The target is the bacterial phosphohistidine phosphatase SixA.

Target sequence: MKIYLMQHALAYSAEEDQERALNPEGIEQAKASARGIKKLGLSFDLVMTSPKRRAQQTAALIAEAVRYPYSDILTTEALLPNQSPEEVLEILQKESTDSHILVVSHLPYLENLARELMQGGDIHFENSGLTCFDMSGPRTAILEFHLKATQLAI

Starting nanobody, numbered sequentially along the chain: QVQLVESGGGLVQPGGSLRLSCAASGFLFDNPKLNWVRQPPGKGLEWVSGILLKLDIETYADSVEGRFTIIRDNDKKMVYLQMTSLKTEDTAVYYCAREAYGYERYDGDSFEVEGQGTQVTVSS

Structure prediction before any mutation:
């Protein structure tokens, strides 16, 4: 089982847009990351996102590039910024051991999830980057790669 | 049932422009994805452009990006395909479509056309 973590792409501030949608730079950033993910030959058995508009937009752009059905994207409050990783870890345990799972979320959530999987340490996430963990146990993983958006966008 | 009605096709010269229309009803309220797909002469369906109406996200096939623009009018429940810099390769019947019922994750080309389509012919 592999879990792929992505922080949503660049968004408006709350002052610019109350819903904090992706800004124009963020849309292009997510499209570039999606092209990079497609070029890497990646596909997903499950795409999960928080209900925040910026996360949903990011997930939808990635899903389109790898032909993951928009209607199959799982939206869950368990991926909101201040949520515990526990609920997502329980969801992962129900998936097939061959599954590839994309999680689109926020900071600090992704930092906390990564720390749980690695049993310590810190990862610096960037908007629209991709971090891959290869699951080694029910709640533990080995970091396989950590790519910035600019490295995906080649 | 969802109804999609395409219009605006015609005969144009290479380099010309054309605007297709899709009247959509009955499904915009379930987070629909609306797509333009085309069928070139003697070939299967190919995806052209898509819009996620709730998320306001537009996407394009590589062959049309920079030349085609998908446009929405929420009040009229209309989606348009603005085509510019048309090439003979763009000759096709154009349909608006949703993702096919029973779409497989690894088979991303399963679209079911619902309308009669509109013919676009690009010829000298």

All structures and binding effects described here are computed predictions, not measurements.

## Mutant 1: Y103G

Is Y103G predicted to improve complementarity with the target? No, modelled binding is about unchanged. Binder Tyr103, in the long CDR3 loop, has no stable contact with SixA, and neither does the glycine. Nearby, binder Tyr106 stops resting against target Ser43, at no apparent cost. The aromatic ring at 103 seems dispensable, but removing it gains nothing, so the starting design remains the current lead.

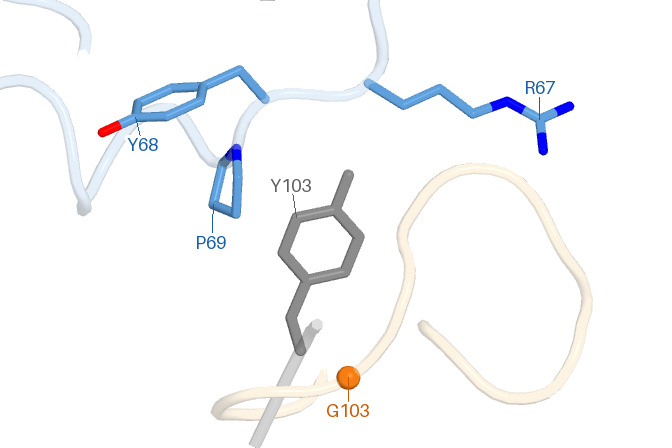
Y103G is shown with the old side chain in gray, the new residue in orange, and target Arg67, Tyr68 and Pro69 in blue. The close-ups each come from a single predicted structure, whose polar contacts are dashed; the text counts only contacts that most of the models share.

## Mutant 2: K33S

Can the K33S mutant out-bind the current lead? No, it is predicted to fall far short. Binder Lys33, at the end of CDR1, forms a salt bridge with Glu64 on a target helix. With serine there, the nanobody can no longer be placed reliably on SixA. Serine has neither the reach nor the positive charge of lysine, which suggests that this ion pair anchors the interface.

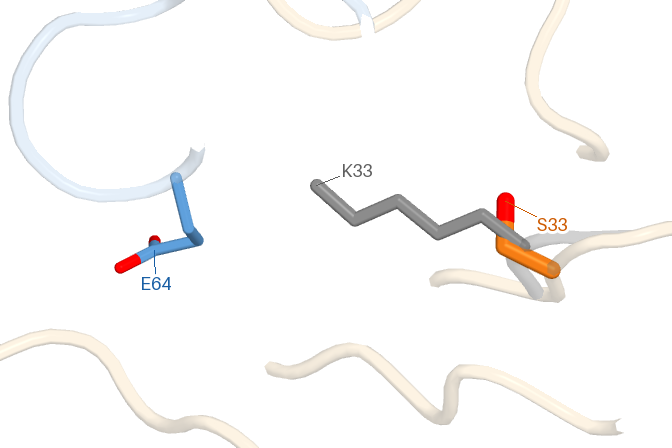
K33S is shown with target Glu64.

## Mutant 3: R105N

Is R105N expected to increase the binder's affinity for the target? No; a decrease is expected. Binder Arg105, in CDR3, hydrogen-bonds to the backbone of target Asp45 and lies against target Asp45, Tyr68 and Pro69. The mutant yields no dependable model of the complex. Asparagine can form hydrogen bonds too, but it is probably too short to span these loop residues, and it carries no charge.

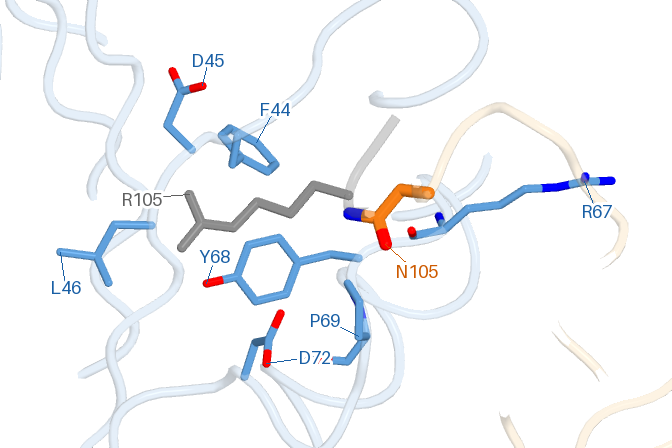
R105N is shown with nearby target residues, including Asp45, Tyr68, Pro69 and Asp72.

## Mutant 4: D56A

Does D56A improve the fit at the interface? No, predicted binding worsens. Binder Asp56, in CDR2, only grazes target Arg53, yet with alanine the whole binding arrangement becomes uncertain. So light a contact hardly explains the loss, although a polar partner for the arginine may be worth more than it appears.

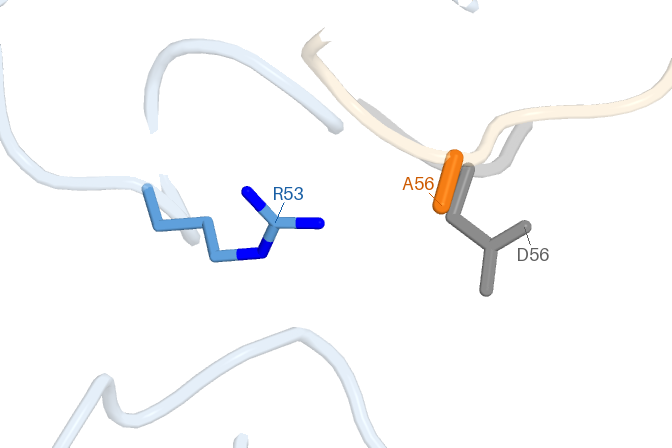
D56A is shown with target Arg53.

## Mutant 5: L52I

Can the L52I mutant bind more tightly than the current lead? Yes, in the prediction it can. Binder Leu52, in CDR2, sits against target Tyr70, and isoleucine does the same. Elsewhere, binder Glu99 gains a hydrogen bond to target Ser71, while binder Tyr106 loses its contact with target Ser43. Moving the branch point closer to the backbone preserves the hydrophobic contact and may seat the neighboring loops better. L52I is carried forward.

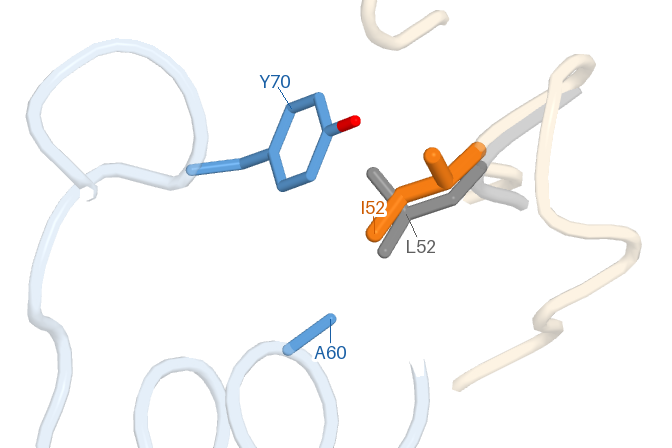
L52I is shown with target Ala60 and Tyr70.

## Mutant 6: L55Y

Is L55Y expected to raise affinity? No; a large decrease is expected. Binder Leu55 makes backbone hydrogen bonds to target Arg53 and Gln57, and nestles among target Gln56, Gln57 and Tyr70. With tyrosine, no trustworthy placement of the binder emerges. The likely reason is size: a long, rigid ring may not fit where leucine does, and displacing it could break the backbone bonds as well.

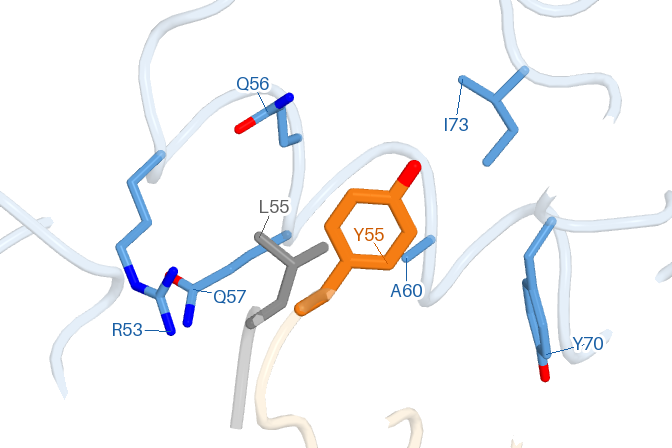
L55Y is shown with target Arg53, Gln56, Gln57, Ala60, Tyr70 and Ile73.

## Mutant 7: D56T

Does D56T make the interface more complementary? Yes, computed binding improves. In the current lead, binder Asp56 now forms a salt bridge with target Arg53, and threonine exchanges this for a hydrogen bond. Taken with the alanine result, this suggests that the position benefits from a polar group but needs no charge. Threonine may cost less to remove from water, or its branched side chain may steady the loop. D56T joins L52I in the current lead.

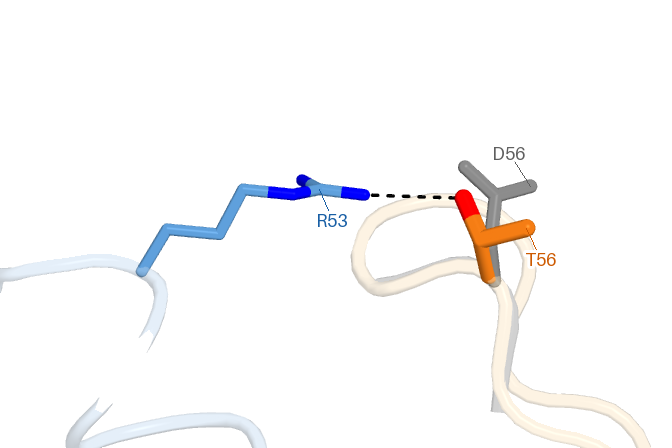
D56T is shown with target Arg53.

## Mutant 8: E99L

Can the E99L mutant out-bind the current lead? No, its predicted binding is far weaker. Binder Glu99, at the base of CDR3, lies against target Pro69 and Tyr70. It also hydrogen-bonds to the backbone of target Tyr70 and Ser71, and to the Ser71 side chain. The leucine mutant has no well-defined bound position. A hydrocarbon side chain cannot accept hydrogen bonds, so it probably leaves these polar groups without a partner.

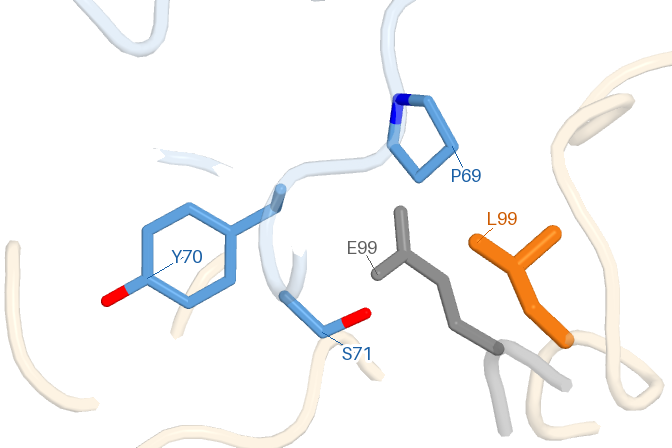
E99L is shown with target Pro69, Tyr70 and Ser71.

## Mutant 9: A100K and Y103R

Are A100K and Y103R together expected to increase affinity? Yes, an increase is expected. Binder Ala100 and Tyr103 have no lasting contact with SixA, whereas the new Lys100 brushes target Pro69 and the new Arg103 brushes target Asp72.

More changes around them. Binder Tyr101 comes to rest on target Ser71, and the backbone of binder Gly102 hydrogen-bonds to target Asp72. Binder Glu99 gives up its packing against target Pro69 and Tyr70 and its bond to the Ser71 backbone, and now lies near the like-charged target Glu64. The added positive charge may draw CDR3 toward the acidic Asp72, but neither replacement can be credited alone. Both are carried forward.

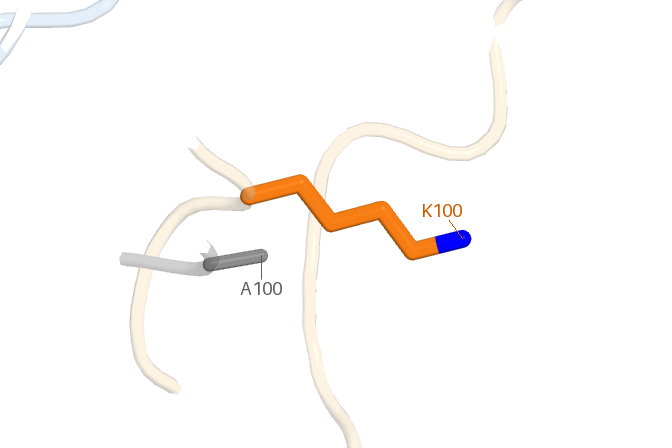
A100K is shown, with no target residue close enough to be drawn.

## Mutant 10: L53P

Does L53P improve the match to the target? Yes, predicted binding improves. Neither leucine nor proline at binder position 53 makes a persistent contact with SixA, and the only gain is that binder Glu99 again rests against target Pro69. The contacts therefore say little about the cause. Proline restricts the backbone and may hold CDR2 in a shape that suits the neighboring contact residues. L53P becomes part of the current lead.

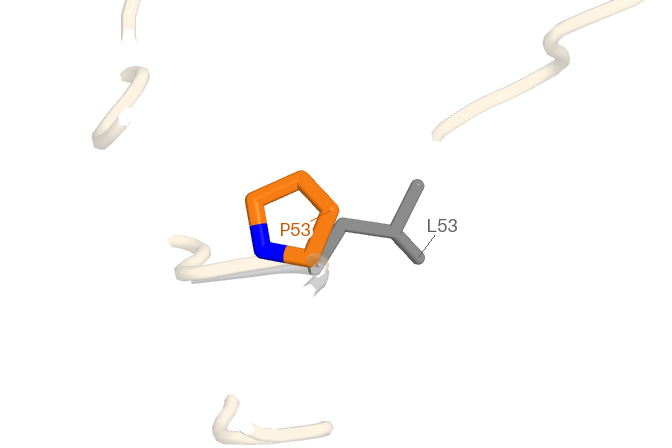
L53P is shown, with no target residue near enough to appear.

## Mutant 11: R105L

Can the R105L mutant bind better than the current lead? No, it is predicted to fall short. Binder Arg105 now lies against target Pro69 and forms a salt bridge with target Asp72. Leucine keeps no stable hold on the target, and a separate salt bridge between binder Glu65 and target Lys31 also disappears. Since both asparagine and leucine fare worse here, arginine's combination of length and charge seems to be what matters.

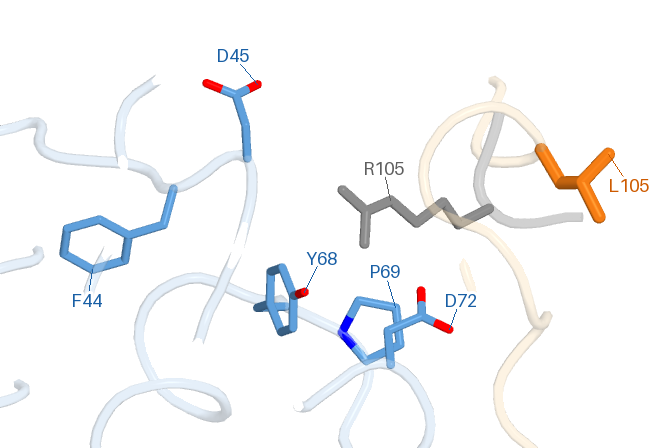
R105L is shown with target Phe44, Asp45, Tyr68, Pro69 and Asp72.

## Mutant 12: E58P

Is E58P expected to strengthen binding? No; a large loss is expected. Binder Glu58 only skims target Lys31, but with proline the complex cannot be modelled with confidence. Losing that contact is unlikely to be the cause. The residue lies between binder Ile57 and Thr59, both at the interface, in a stretch that normally forms a β-strand. Proline lacks a backbone NH and may distort that strand.

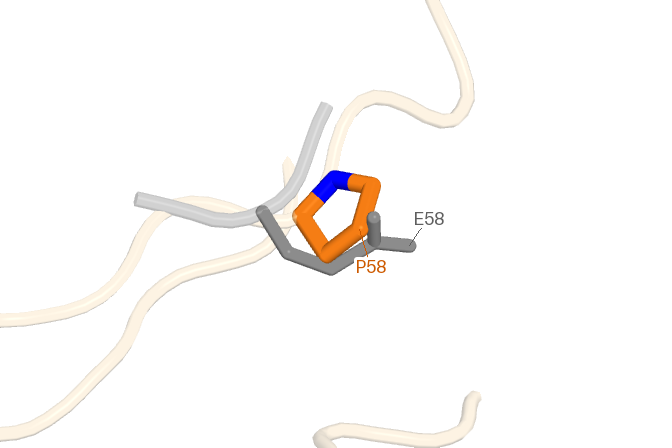
E58P is shown, with no target residue within drawing distance.

## Mutant 13: L55Y

Does L55Y improve complementarity now that the binder's CDR2 carries Pro53 and Thr56? No, modelled binding again worsens sharply. Binder Leu55 still makes its backbone bonds to target Arg53 and Gln57 and fits against target Gln56, Gln57 and Tyr70. Tyrosine once more leaves the binder's placement unresolved. The same result in two backgrounds points to a limit on the space at this site.

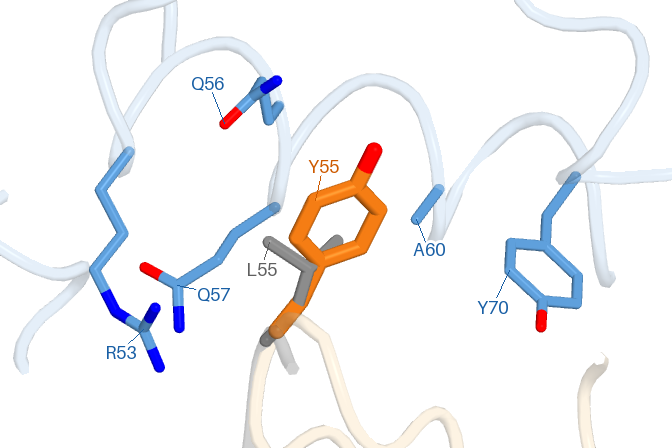
L55Y is shown with target Arg53, Gln56, Gln57, Ala60 and Tyr70.

## Mutant 14: Y101Q

Can the Y101Q mutant out-bind the current lead? No, its computed binding is weaker. Binder Tyr101 covers target Pro69 and Ser71, while glutamine finds no steady partner. The backbone hydrogen bond from binder Gly102 to target Asp72 is lost too. Aromatic rings pack well against proline, and a flexible amide probably cannot hold this part of CDR3 in place as effectively.

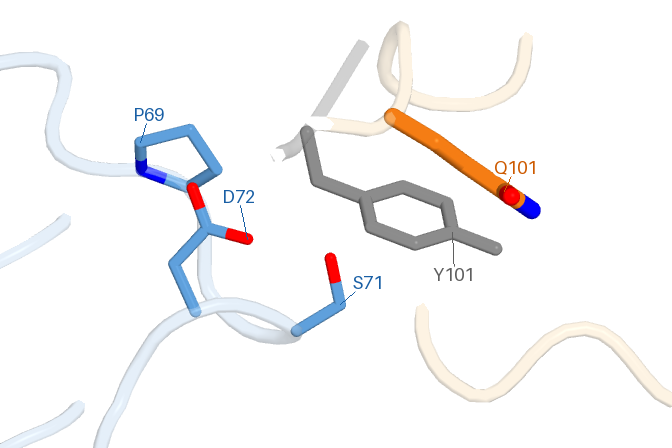
Y101Q is shown with target Pro69, Ser71 and Asp72.

## Mutant 15: E58Q

Is E58Q expected to increase affinity for SixA? No; essentially no change is expected. Glutamine at binder position 58 grazes target Lys31 just as glutamate does. The negative charge thus seems to contribute little, which supports the idea that proline's harm comes through the backbone. The current lead keeps Glu58.

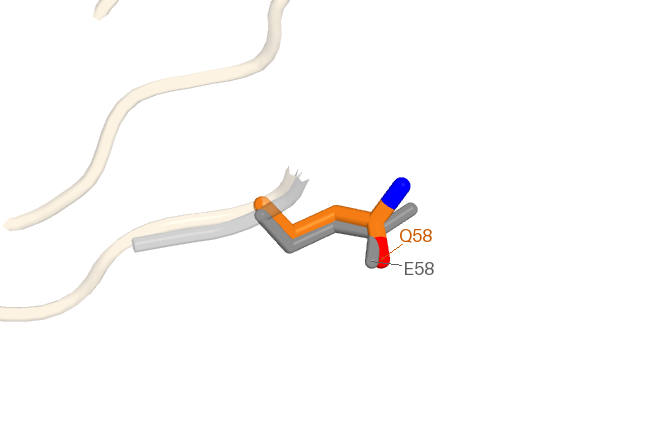
E58Q is shown, with no target residue close enough to be included.

## Mutant 16: Y101H

Does Y101H improve the fit to the target? No, predicted binding stays about the same. Histidine at binder position 101 retains tyrosine's contacts with target Pro69 and Ser71, although binder Glu99 slips off Pro69. Set beside glutamine, this suggests that a flat aromatic ring is the useful feature and that tyrosine's hydroxyl is optional. Tyr101 stays in the current lead.

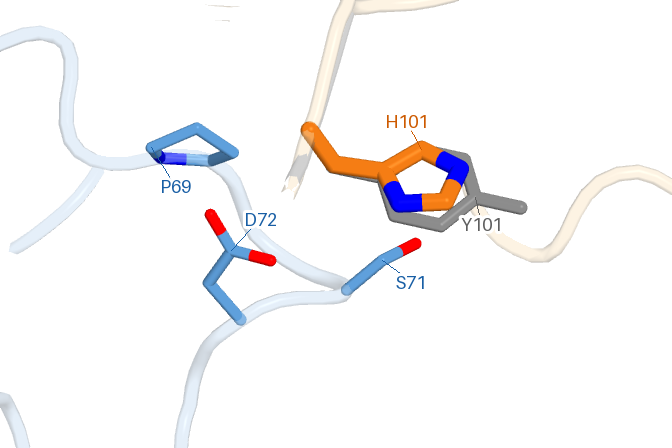
Y101H is shown with target Pro69, Ser71 and Asp72.

## Mutant 17: T56S and I57V

Can a mutant with both T56S and I57V out-bind the current lead? No, it is predicted to fall far short. Binder Ser56 keeps threonine's hydrogen bond to target Arg53, and binder Val57 touches target Gln57 and Leu61 as isoleucine does, so the contacts do not explain the drop. Each replacement trims away a methyl group, which might loosen packing or make the loop more mobile, but their effects cannot be separated. Neither is kept.

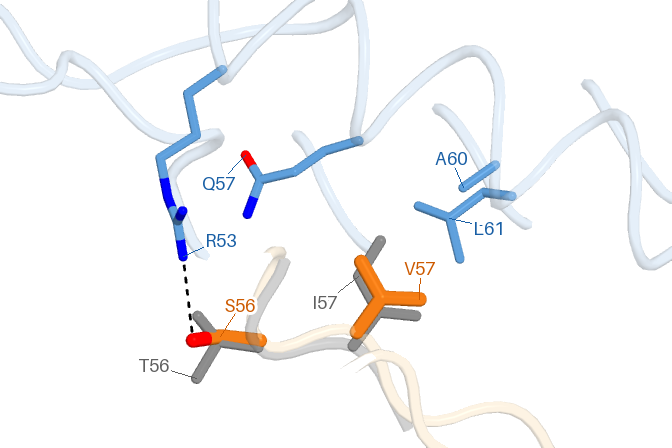
T56S and I57V are shown with target Arg53, Gln57, Ala60 and Leu61.

## The best design and what SixA favors

The best design carries L52I, L53P, D56T, A100K and Y103R. It is predicted to bind far better than the starting nanobody, and its interface is modelled with confidence.

Final sequence: QVQLVESGGGLVQPGGSLRLSCAASGFLFDNPKLNWVRQPPGKGLEWVSGIIPKLTIETYADSVEGRFTIIRDNDKKMVYLQMTSLKTEDTAVYYCAREKYGRERYDGDSFEVEGQGTQVTVSS

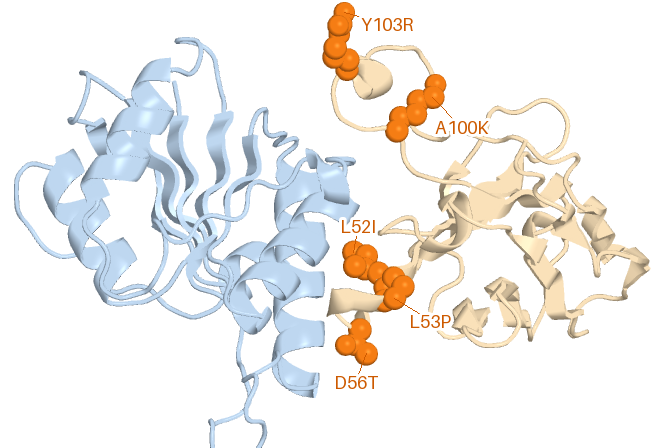
The whole final complex is shown with SixA in pale blue, the nanobody in pale orange, and the side chains that differ from the start as orange spheres.

Against the target's helices, the predictions favor closely fitting aliphatic side chains from the binder: Ile52 on target Tyr70, Leu55 among target Gln56, Gln57 and Tyr70, and Ile57 on target Gln57 and Leu61. They also favor polar partners for the charges beside this patch, with the long, positive binder Lys33 meeting target Glu64 and the hydrogen-bonding binder Thr56 meeting target Arg53. Proline at binder position 53 helps, perhaps by shaping the loop.

Along the target stretch from Pro69 to Asp72, the predictions favor a binder with a hydrogen-bond acceptor such as glutamate at 99, an aromatic ring at 101 and arginine at 105. Lysine at 100 and arginine at 103 are favored as a pair.

The binder changes they disfavor are removing the long, positive side chains at 33 or 105, putting nonpolar residues at 56 or 99, placing a bulky ring at 55, taking the ring from 101, introducing proline at 58, and shortening 56 and 57 together.